Mutating a minibinder against MutS

The target is the DNA mismatch repair protein MutS from Mycoplasmatota.

Target sequence, possibly a single domain of the protein: MPSLSKGVLMGFQIDLHGKDSIEATAVVENALFSLESSDLYDYVDIVVGNGQGIIRHVALEIIEEQNFSYDFPNPRQAMIRVYKK

Starting binder sequence: MLRITVEVESENGRPYLPITVTVSDEDAEEDEAGRKTFNFPVDSPEGAQRVMRKMLKKYGLVDSEEERERVARNVRLMAEEQLAIYLAQAAAQ

The two are predicted to dock like this:
């Protein structure tokens, strides 16, 4: 069988806008758990509020601590795309 | 690379929950006049499946009918799961 080169990736999005550090930690950890436990997703997009540098740092720390790959799909880095391991 | 993302609007606060399906063709050339990103708000996982099936066929983004149906079905399943999670989180406070 030929390789799967069709190039379709599927994911979901969560929004950390308006959350404090405790709430953001819970939401991010739940999202990363869903990403790994479900066969439906290749990535999760994590939206961070514009002036919420602390929340963005919290999310990145969790992502990096759990050894996920990620990038920033838009130029302002308001969204973190985290890839399934 | 075709990327399909499902979101459930978290700021609505209303008794119904809008679902948005976003489709991005990241392999499209930057100077093409065609569309690279499509946003489809729908009111149900079944609506997400229907819109995805129509869009993939209309724009020829997936080569075979079997793959288009598999992708559309997966989008419905993603929407169902994300809606269920959203409602469970709302019920938990």
């Amino acid at each position: 069988m030929p390789s799967l080169s069709k190039g379709v990736l599927m994911g979901f999005q969560i929004d950390l806008h308006g959350k404090d550090s405790i709430e953001a930690t819970a939401v991010v950890e739940n999202a990363l758990f869903s990403l790994e436990s479900s066969d439906l997703y290749d990535y999760v997009d994590i939206v961070v509020g514009n002036g919420q540098g602390i929340i963005r740092h919290v999310a990145l720390e969790i992502i990096e601590e759990q050894n996920f790959s990620y990038d920033f799909p838009n130029p302002r880095q308001a969204m973190i795309r985290v890839y399934k391991k | 690379m075709l990327r399909i993302t499902v979101e459930v609007e978290s700021e609505n606060g209303r008794p119904y929950l809008p679902i948005t399906v976003t489709v991005s063709d990241e392999d499209a050339e930057e100077d093409e006049a065609g569309r690279k990103t499509f946003n489809f708000p729908v009111d149900s996982p079944e609506g997400a499946q229907r819109v995805m099936r129509k869009m993939l066929k209309k724009y020829g983004l997936v080569d075979s009918e079997e793959e288009r149906e598999r992708v559309a079905r997966n989008v419905r399943l993603m929407a169902e799961e994300q809606l269920a999670i959203y409602l469970a989180q709302a019920a938990a406070q």

Every structure and binding outcome here is a prediction drawn from a computed model of the interface, not a measurement.

Variant 1. The N74R mutation boosts predicted affinity for the target. In the binder's second helix, N74 rests against target M10. Arginine keeps that contact, reaches target L40, hydrogen-bonds to its backbone and forms a salt bridge with target D42, while binder M78 gains contact with target G11. The likely advantage is a long side chain that can lie along nonpolar residues and still bring its positive tip to an acidic loop. N74R is carried forward into the baseline, the best design so far.

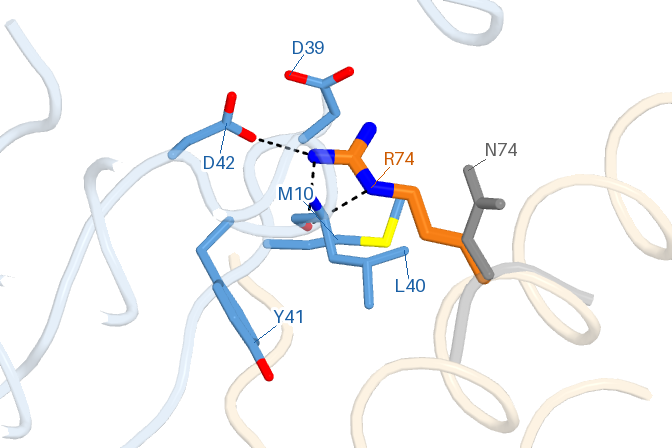
N74R, with the old side chain in gray, the new one in orange, and target M10, D39, L40, Y41 and D42 in blue. In every panel, a dashed line is a polar contact in that particular model; only those that persist from model to model count as bonds in the text.

Variant 2. When L2M and R74Y are introduced into the baseline, predicted binding is greatly weakened. L2, in the binder's first strand, pairs its backbone with target G7 and L9 and leans on target V8. The variant cannot be placed reliably on the target, so its contacts are unknown. Tyrosine lacks the charge for a salt bridge with target D42, a plausible cost, but the two mutations are not tested separately. Neither is kept.

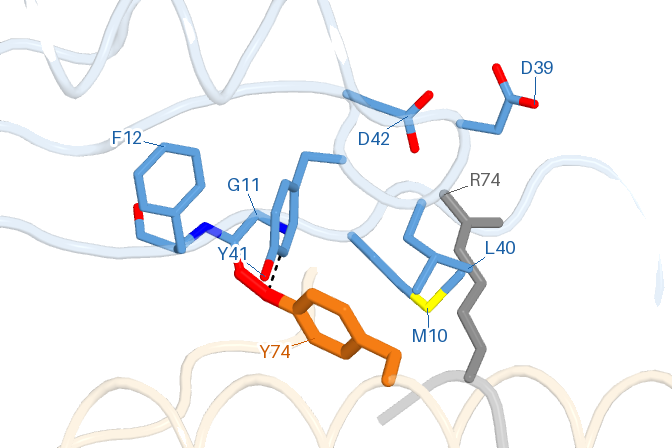
R74Y, shown with target residues including M10, L40, Y41 and D42.

Variant 3. Under the Q82F variant, interaction with the target is expected to be strongly disfavoured. Q82, in the binder's second helix, lies against target F12 and hydrogen-bonds to target Y41. Phenylalanine might seem a natural partner for these aromatic rings, but it is bulkier and cannot make that hydrogen bond. Either difference could matter, and the model offers no dependable arrangement of the complex to inspect. Q82 stays.

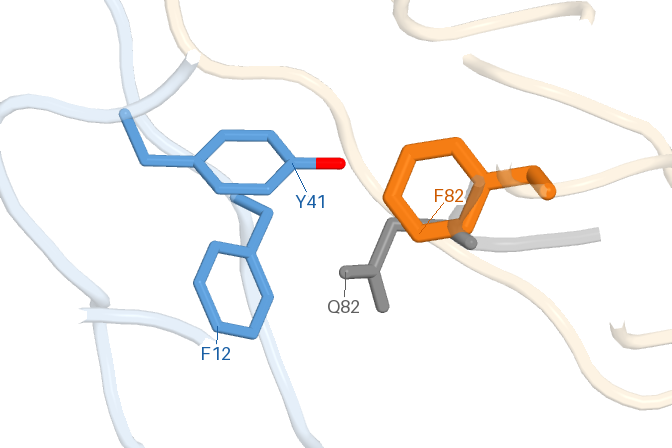
Q82F beside target F12 and Y41.

Variant 4. Here's what R3L and T5V do to this binder: they sharply lower its predicted affinity. Both sit in the first strand. Leucine gives up R3's contact with the similarly charged target R81 and meets target L9 and Y43 instead. Valine touches target F12 and Y43 but loses T5's hydrogen bond to Y43 and its contact with target Q13. Binder I4 also gains contact with target V8. Losing the threonine hydroxyl may outweigh the added nonpolar packing, although R3L could also be responsible. Both are dropped.

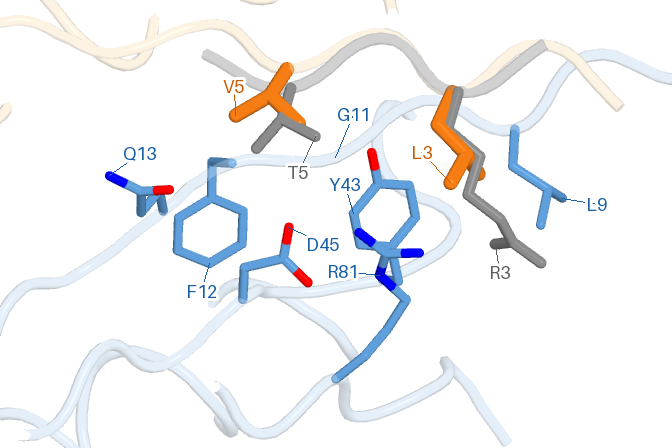
R3L and T5V, with target residues including L9, F12, Q13, Y43 and R81.

Variant 5. E7D, compared with the baseline, is predicted to preserve affinity for the target. E7, in the binder's first strand, touches and hydrogen-bonds to target Q13 while sitting near the negative charge of target D15. The shorter aspartate still touches Q13, but loses both the hydrogen bond and the close approach to D15. These effects may cancel, or each may simply be small. The baseline is unchanged.

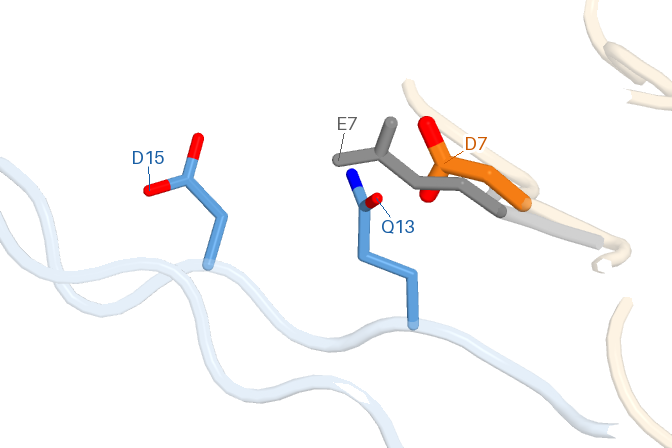
E7D beside target Q13 and D15.

Variant 6. Carrying V75I, the binder is essentially unchanged in modelled binding relative to the baseline. V75, in the second helix, only grazes target M10, whereas the larger isoleucine settles against it. The pairing is chemically sensible, but binder V71, R74 and M78 already surround that methionine, which may leave little to gain. The mutation is not kept.

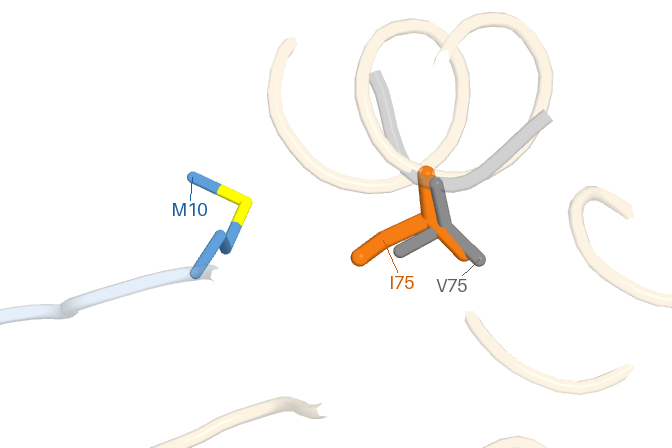
V75I beside target M10.

Variant 7. The Q82V mutation severely compromises predicted affinity. Valine maintains contact with target F12 but loses the hydrogen bond to target Y41, and a new contact between binder I4 and target V8 does not compensate. Both a large and a small nonpolar replacement now fare badly here, which suggests that glutamine's polar amide matters more than size alone. The baseline retains Q82.

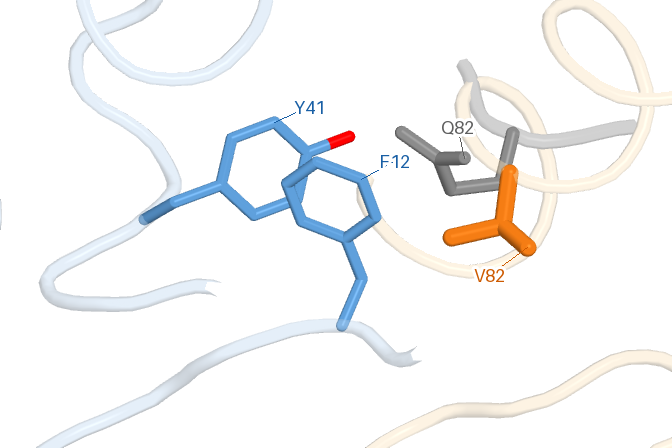
Q82V beside target F12 and Y41.

Variant 8. When E7R and S24V are introduced into the baseline, predicted binding is improved. In the binder's first strand, R7 still touches target Q13, without the hydrogen bond, and no longer puts a negative charge near target D15. Binder position 24, in the second strand, has no lasting target contact before or after, and binder E26 loses a salt bridge with target R81. A positive charge may suit the neighbourhood of D15, since merely withdrawing the acid in E7D makes no clear difference. However, no new salt bridge appears, and neither mutation can be credited alone. Both join N74R in the new baseline.

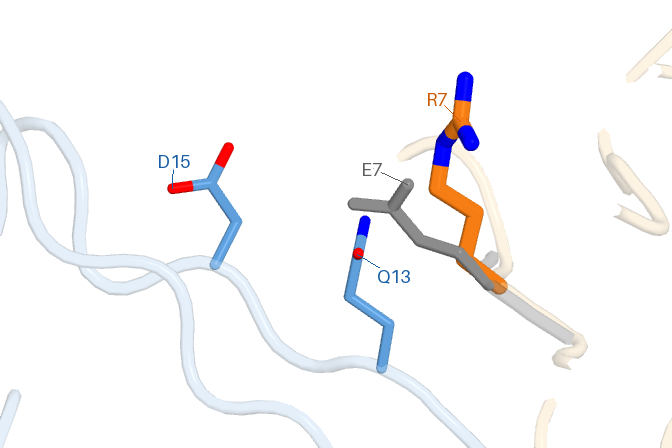
E7R beside target Q13 and D15.

Variant 9. Under the R70A variant, interaction with the target is expected to be largely unaffected. R70, in the binder's second helix, makes no persistent target contact. Alanine just brushes target P2, and binder E67 comes to rest against target L4. These contacts near the end of the target chain seem to add little, and the mutation is set aside.

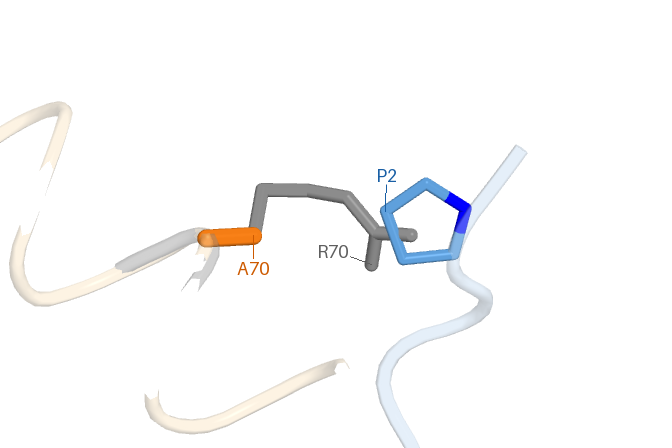
R70A shown with target P2.

Variant 10. Here's what V71I and Q89E do to this binder: they leave its computed affinity about the same. Both lie in the second helix. Position 71 sits against target M10 as either valine or isoleucine, while glutamate turns Q89's glancing contact with target N30 into a hydrogen bond. Such a bond can be worth little when the polar groups must give up water to form it, which may apply here. Neither mutation is adopted.

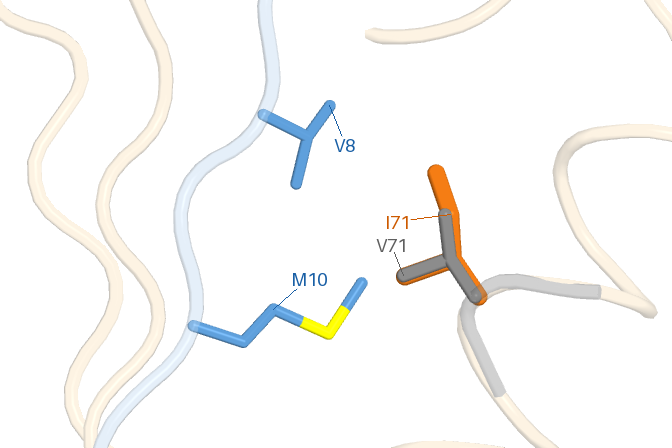
V71I shown with target V8 and M10.

Variant 11. A79V, compared with the baseline, is predicted to preserve affinity. Although its neighbour M78 in the binder's second helix is at the interface, position 79 engages the target with neither side chain. Elsewhere, binder S10 gains contact with target D15 and binder T5 loses contact with target Q13, with no evident net effect. A79 stays.

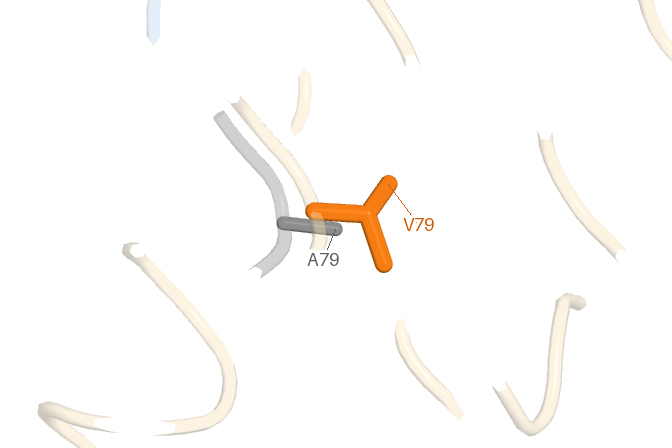
A79V, with no target residue close enough to be drawn.

Variant 12. Carrying Q89E alone, the binder matches the baseline in predicted binding. Glutamate, like glutamine, only skims target N30 from the second helix. The hydrogen bond seen in variant 10 does not recur, suggesting a marginal interaction at the edge of the interface. The baseline keeps Q89.

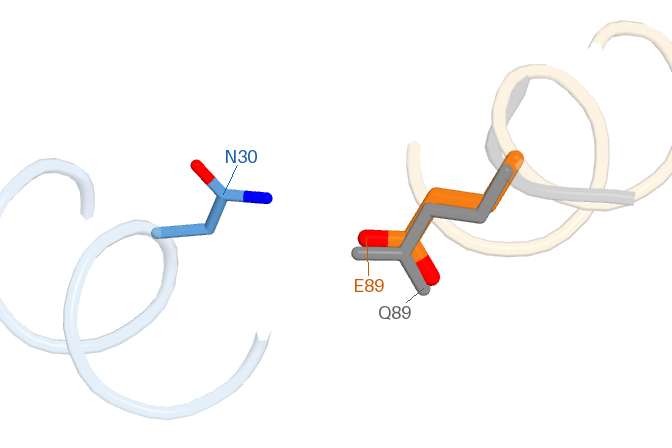
Q89E shown with target N30.

Variant 13. The V51R and R73E mutations spare predicted affinity for the target. V51R adds a positive charge to the binder's first helix, and R73E reverses a charge in the second. Neither position has a lasting target contact before or after, which probably explains why such large chemical changes matter so little. Neither is carried forward.

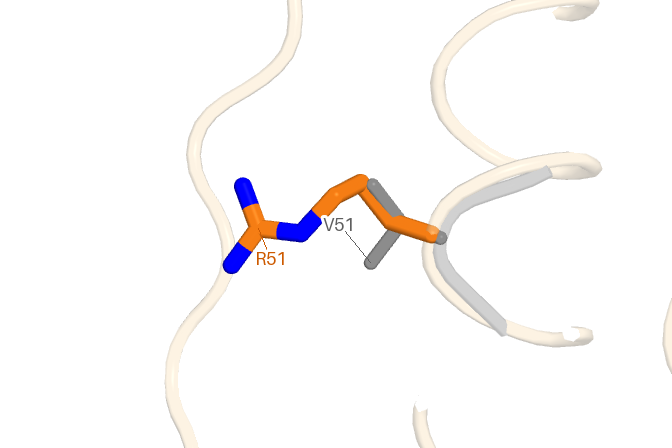
V51R, with no target residue near enough to show.

Variant 14. When R73E is introduced into the baseline by itself, modelled binding is left essentially unchanged. Again, neither side chain engages the target, and the result argues against two large effects cancelling in variant 13. The contrast with adjacent binder R74 is instructive: a helix turns about 100 degrees per residue, so neighbours can face very different surroundings. R73 stays.

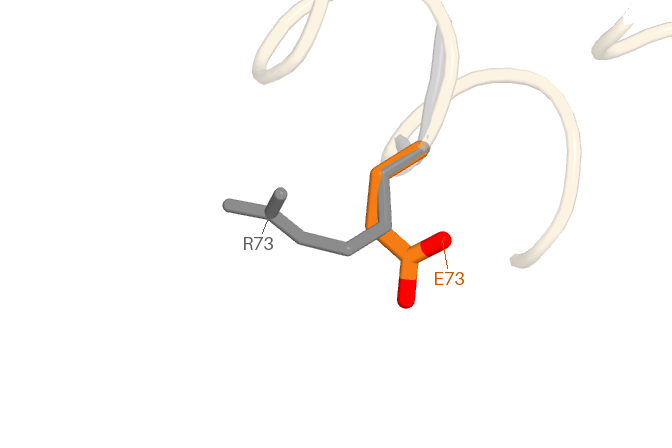
R73E, with no target residue close enough to appear.

Variant 15. Under the V71I variant, interaction with the target is predicted to be about the same. Both branched, nonpolar side chains meet target M10 from the binder's second helix, and the extra carbon finds no new partner. As with V75I, more bulk around this methionine appears to be tolerated without reward. The baseline keeps V71.

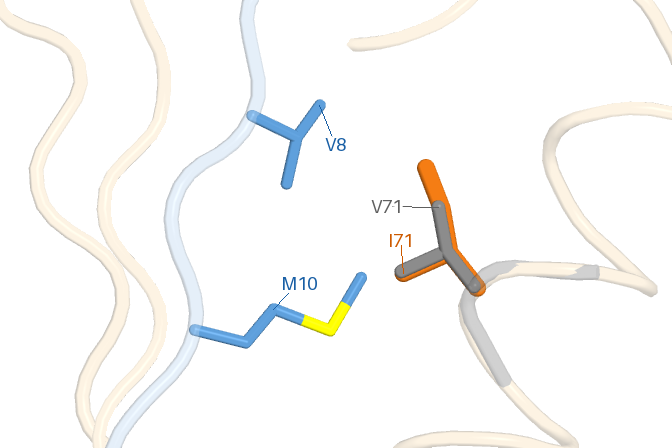
V71I with target V8 and M10 in view.

Variant 16. Here's what I4E does to this binder: it drastically lowers predicted affinity. I4 lies in the middle of the first strand, where its backbone hydrogen-bonds to the backbones of target L9 and G11, and also to target Y43. It rests against target M10 as well. The glutamate variant yields no trustworthy placement on the target. A reasonable inference is that burying a charge in this nonpolar setting disrupts the strand pairing or the binder's own fold. I4 is retained.

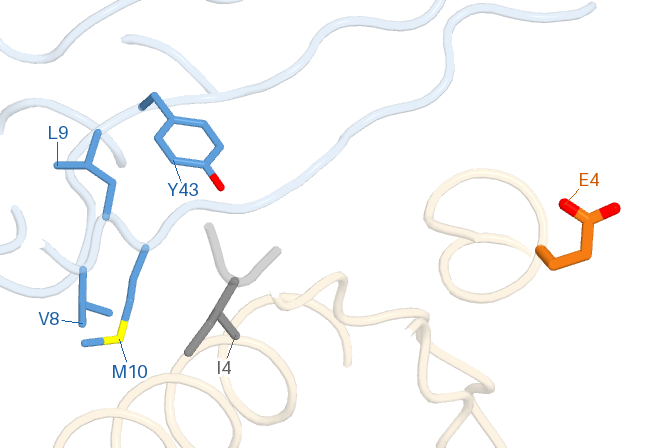
I4E laid onto the earlier design's pose, with target V8, L9, M10 and Y43.

Variant 17. M78A, compared with the baseline, is predicted to leave affinity roughly intact. From the binder's second helix, M78 touches target M10, L40 and Y41, whereas alanine reaches only Y41. Binder V75 takes up contact with target M10 as binder V71 loses it, and binder T5 loses contact with target Q13. Repacking may cushion the change, but the contacts do not fully explain why removing so much side chain costs so little. M78 stays.

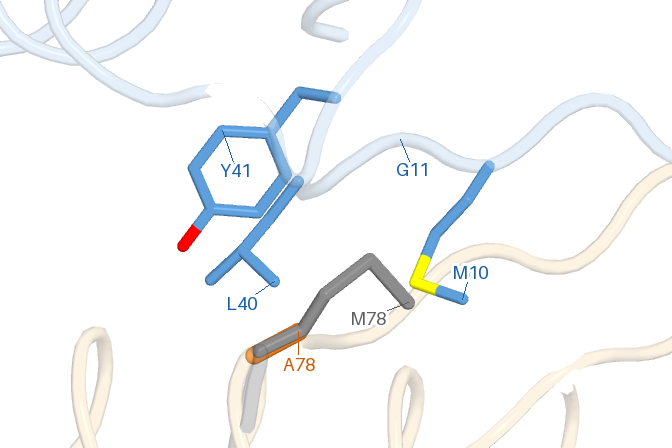
M78A among target M10, G11, L40 and Y41.

Variant 18. Carrying A33K and Q89E, the binder is on a par with the baseline in computed binding. Position 33, in a binder loop, has no sustained target contact as alanine or lysine. In the second helix, E89 loses even the faint contact with target N30, further evidence that this part of the interface contributes little. Neither mutation is kept.

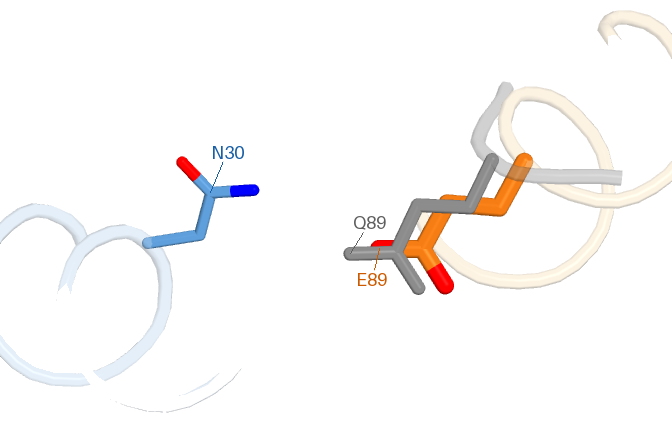
Q89E with target N30 in view.

Variant 19. The D25Q mutation spares predicted affinity for the target. D25, in the binder's second strand, forms a salt bridge with target K6. Neutral glutamine lets go of the target, and binder M1 loses contact with target V8. Binder D27 also pairs with target K6 in the baseline, which may make D25 dispensable. The baseline stands.

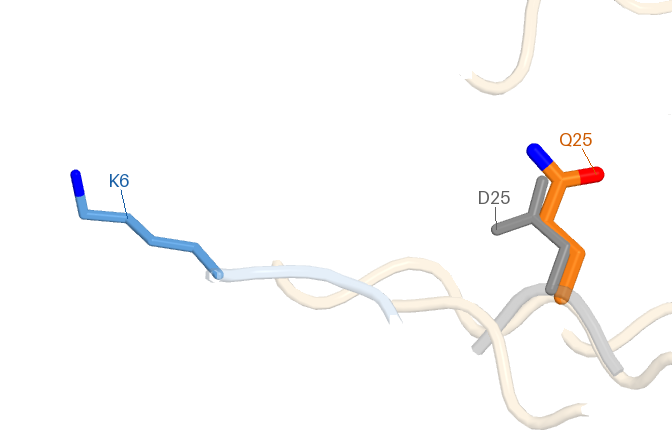
D25Q shown with target K6.

The best design overall is variant 8, which carries E7R, S24V and N74R and is predicted to bind better than the starting design, with a confidently modelled interface.

Final binder sequence: MLRITVRVESENGRPYLPITVTVVDEDAEEDEAGRKTFNFPVDSPEGAQRVMRKMLKKYGLVDSEEERERVARRVRLMAEEQLAIYLAQAAAQ

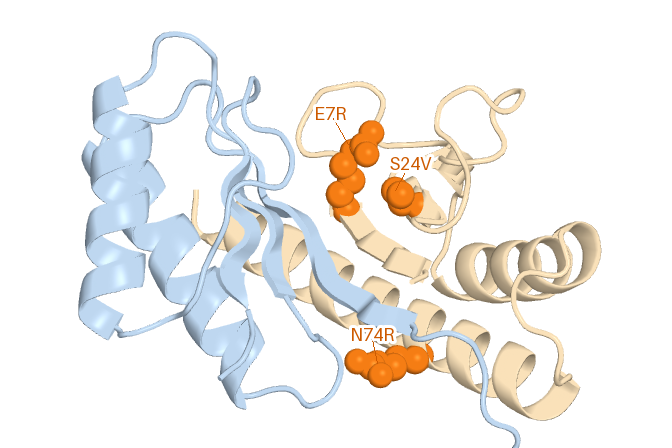
The whole final complex, with the target in pale blue, the binder in pale orange and the side chains changed by E7R, S24V and N74R as orange spheres.

The predictions favour a binder that meets this target with both a strand and a helix. Along the strand, binder L2, I4 and V6 pair backbone to backbone with target G7, L9, G11 and Q13. Binder position 4 appears to need a nonpolar side chain beside target M10. A small hydroxyl-bearing residue at position 5 suits target Y43, and arginine at position 7, near target D15, is favoured together with V24, although the evidence for both comes from paired mutations.

On the binder's helix, the predictions favour a long, positive side chain at position 74 to reach target L40 and D42, and glutamine at position 82 to lie against target F12 while hydrogen-bonding to target Y41. Binder V71, L77, M78 and E81 complete the surface against target M10, L40 and Y41, though position 78 tolerates alanine.

The changes to avoid are an acid at binder position 4, nonpolar replacements for Q82, and the pairs L2M with R74Y and R3L with T5V. Extra bulk around target M10, a hydrogen bond to target N30 and charge changes away from the interface bring no clear predicted gain.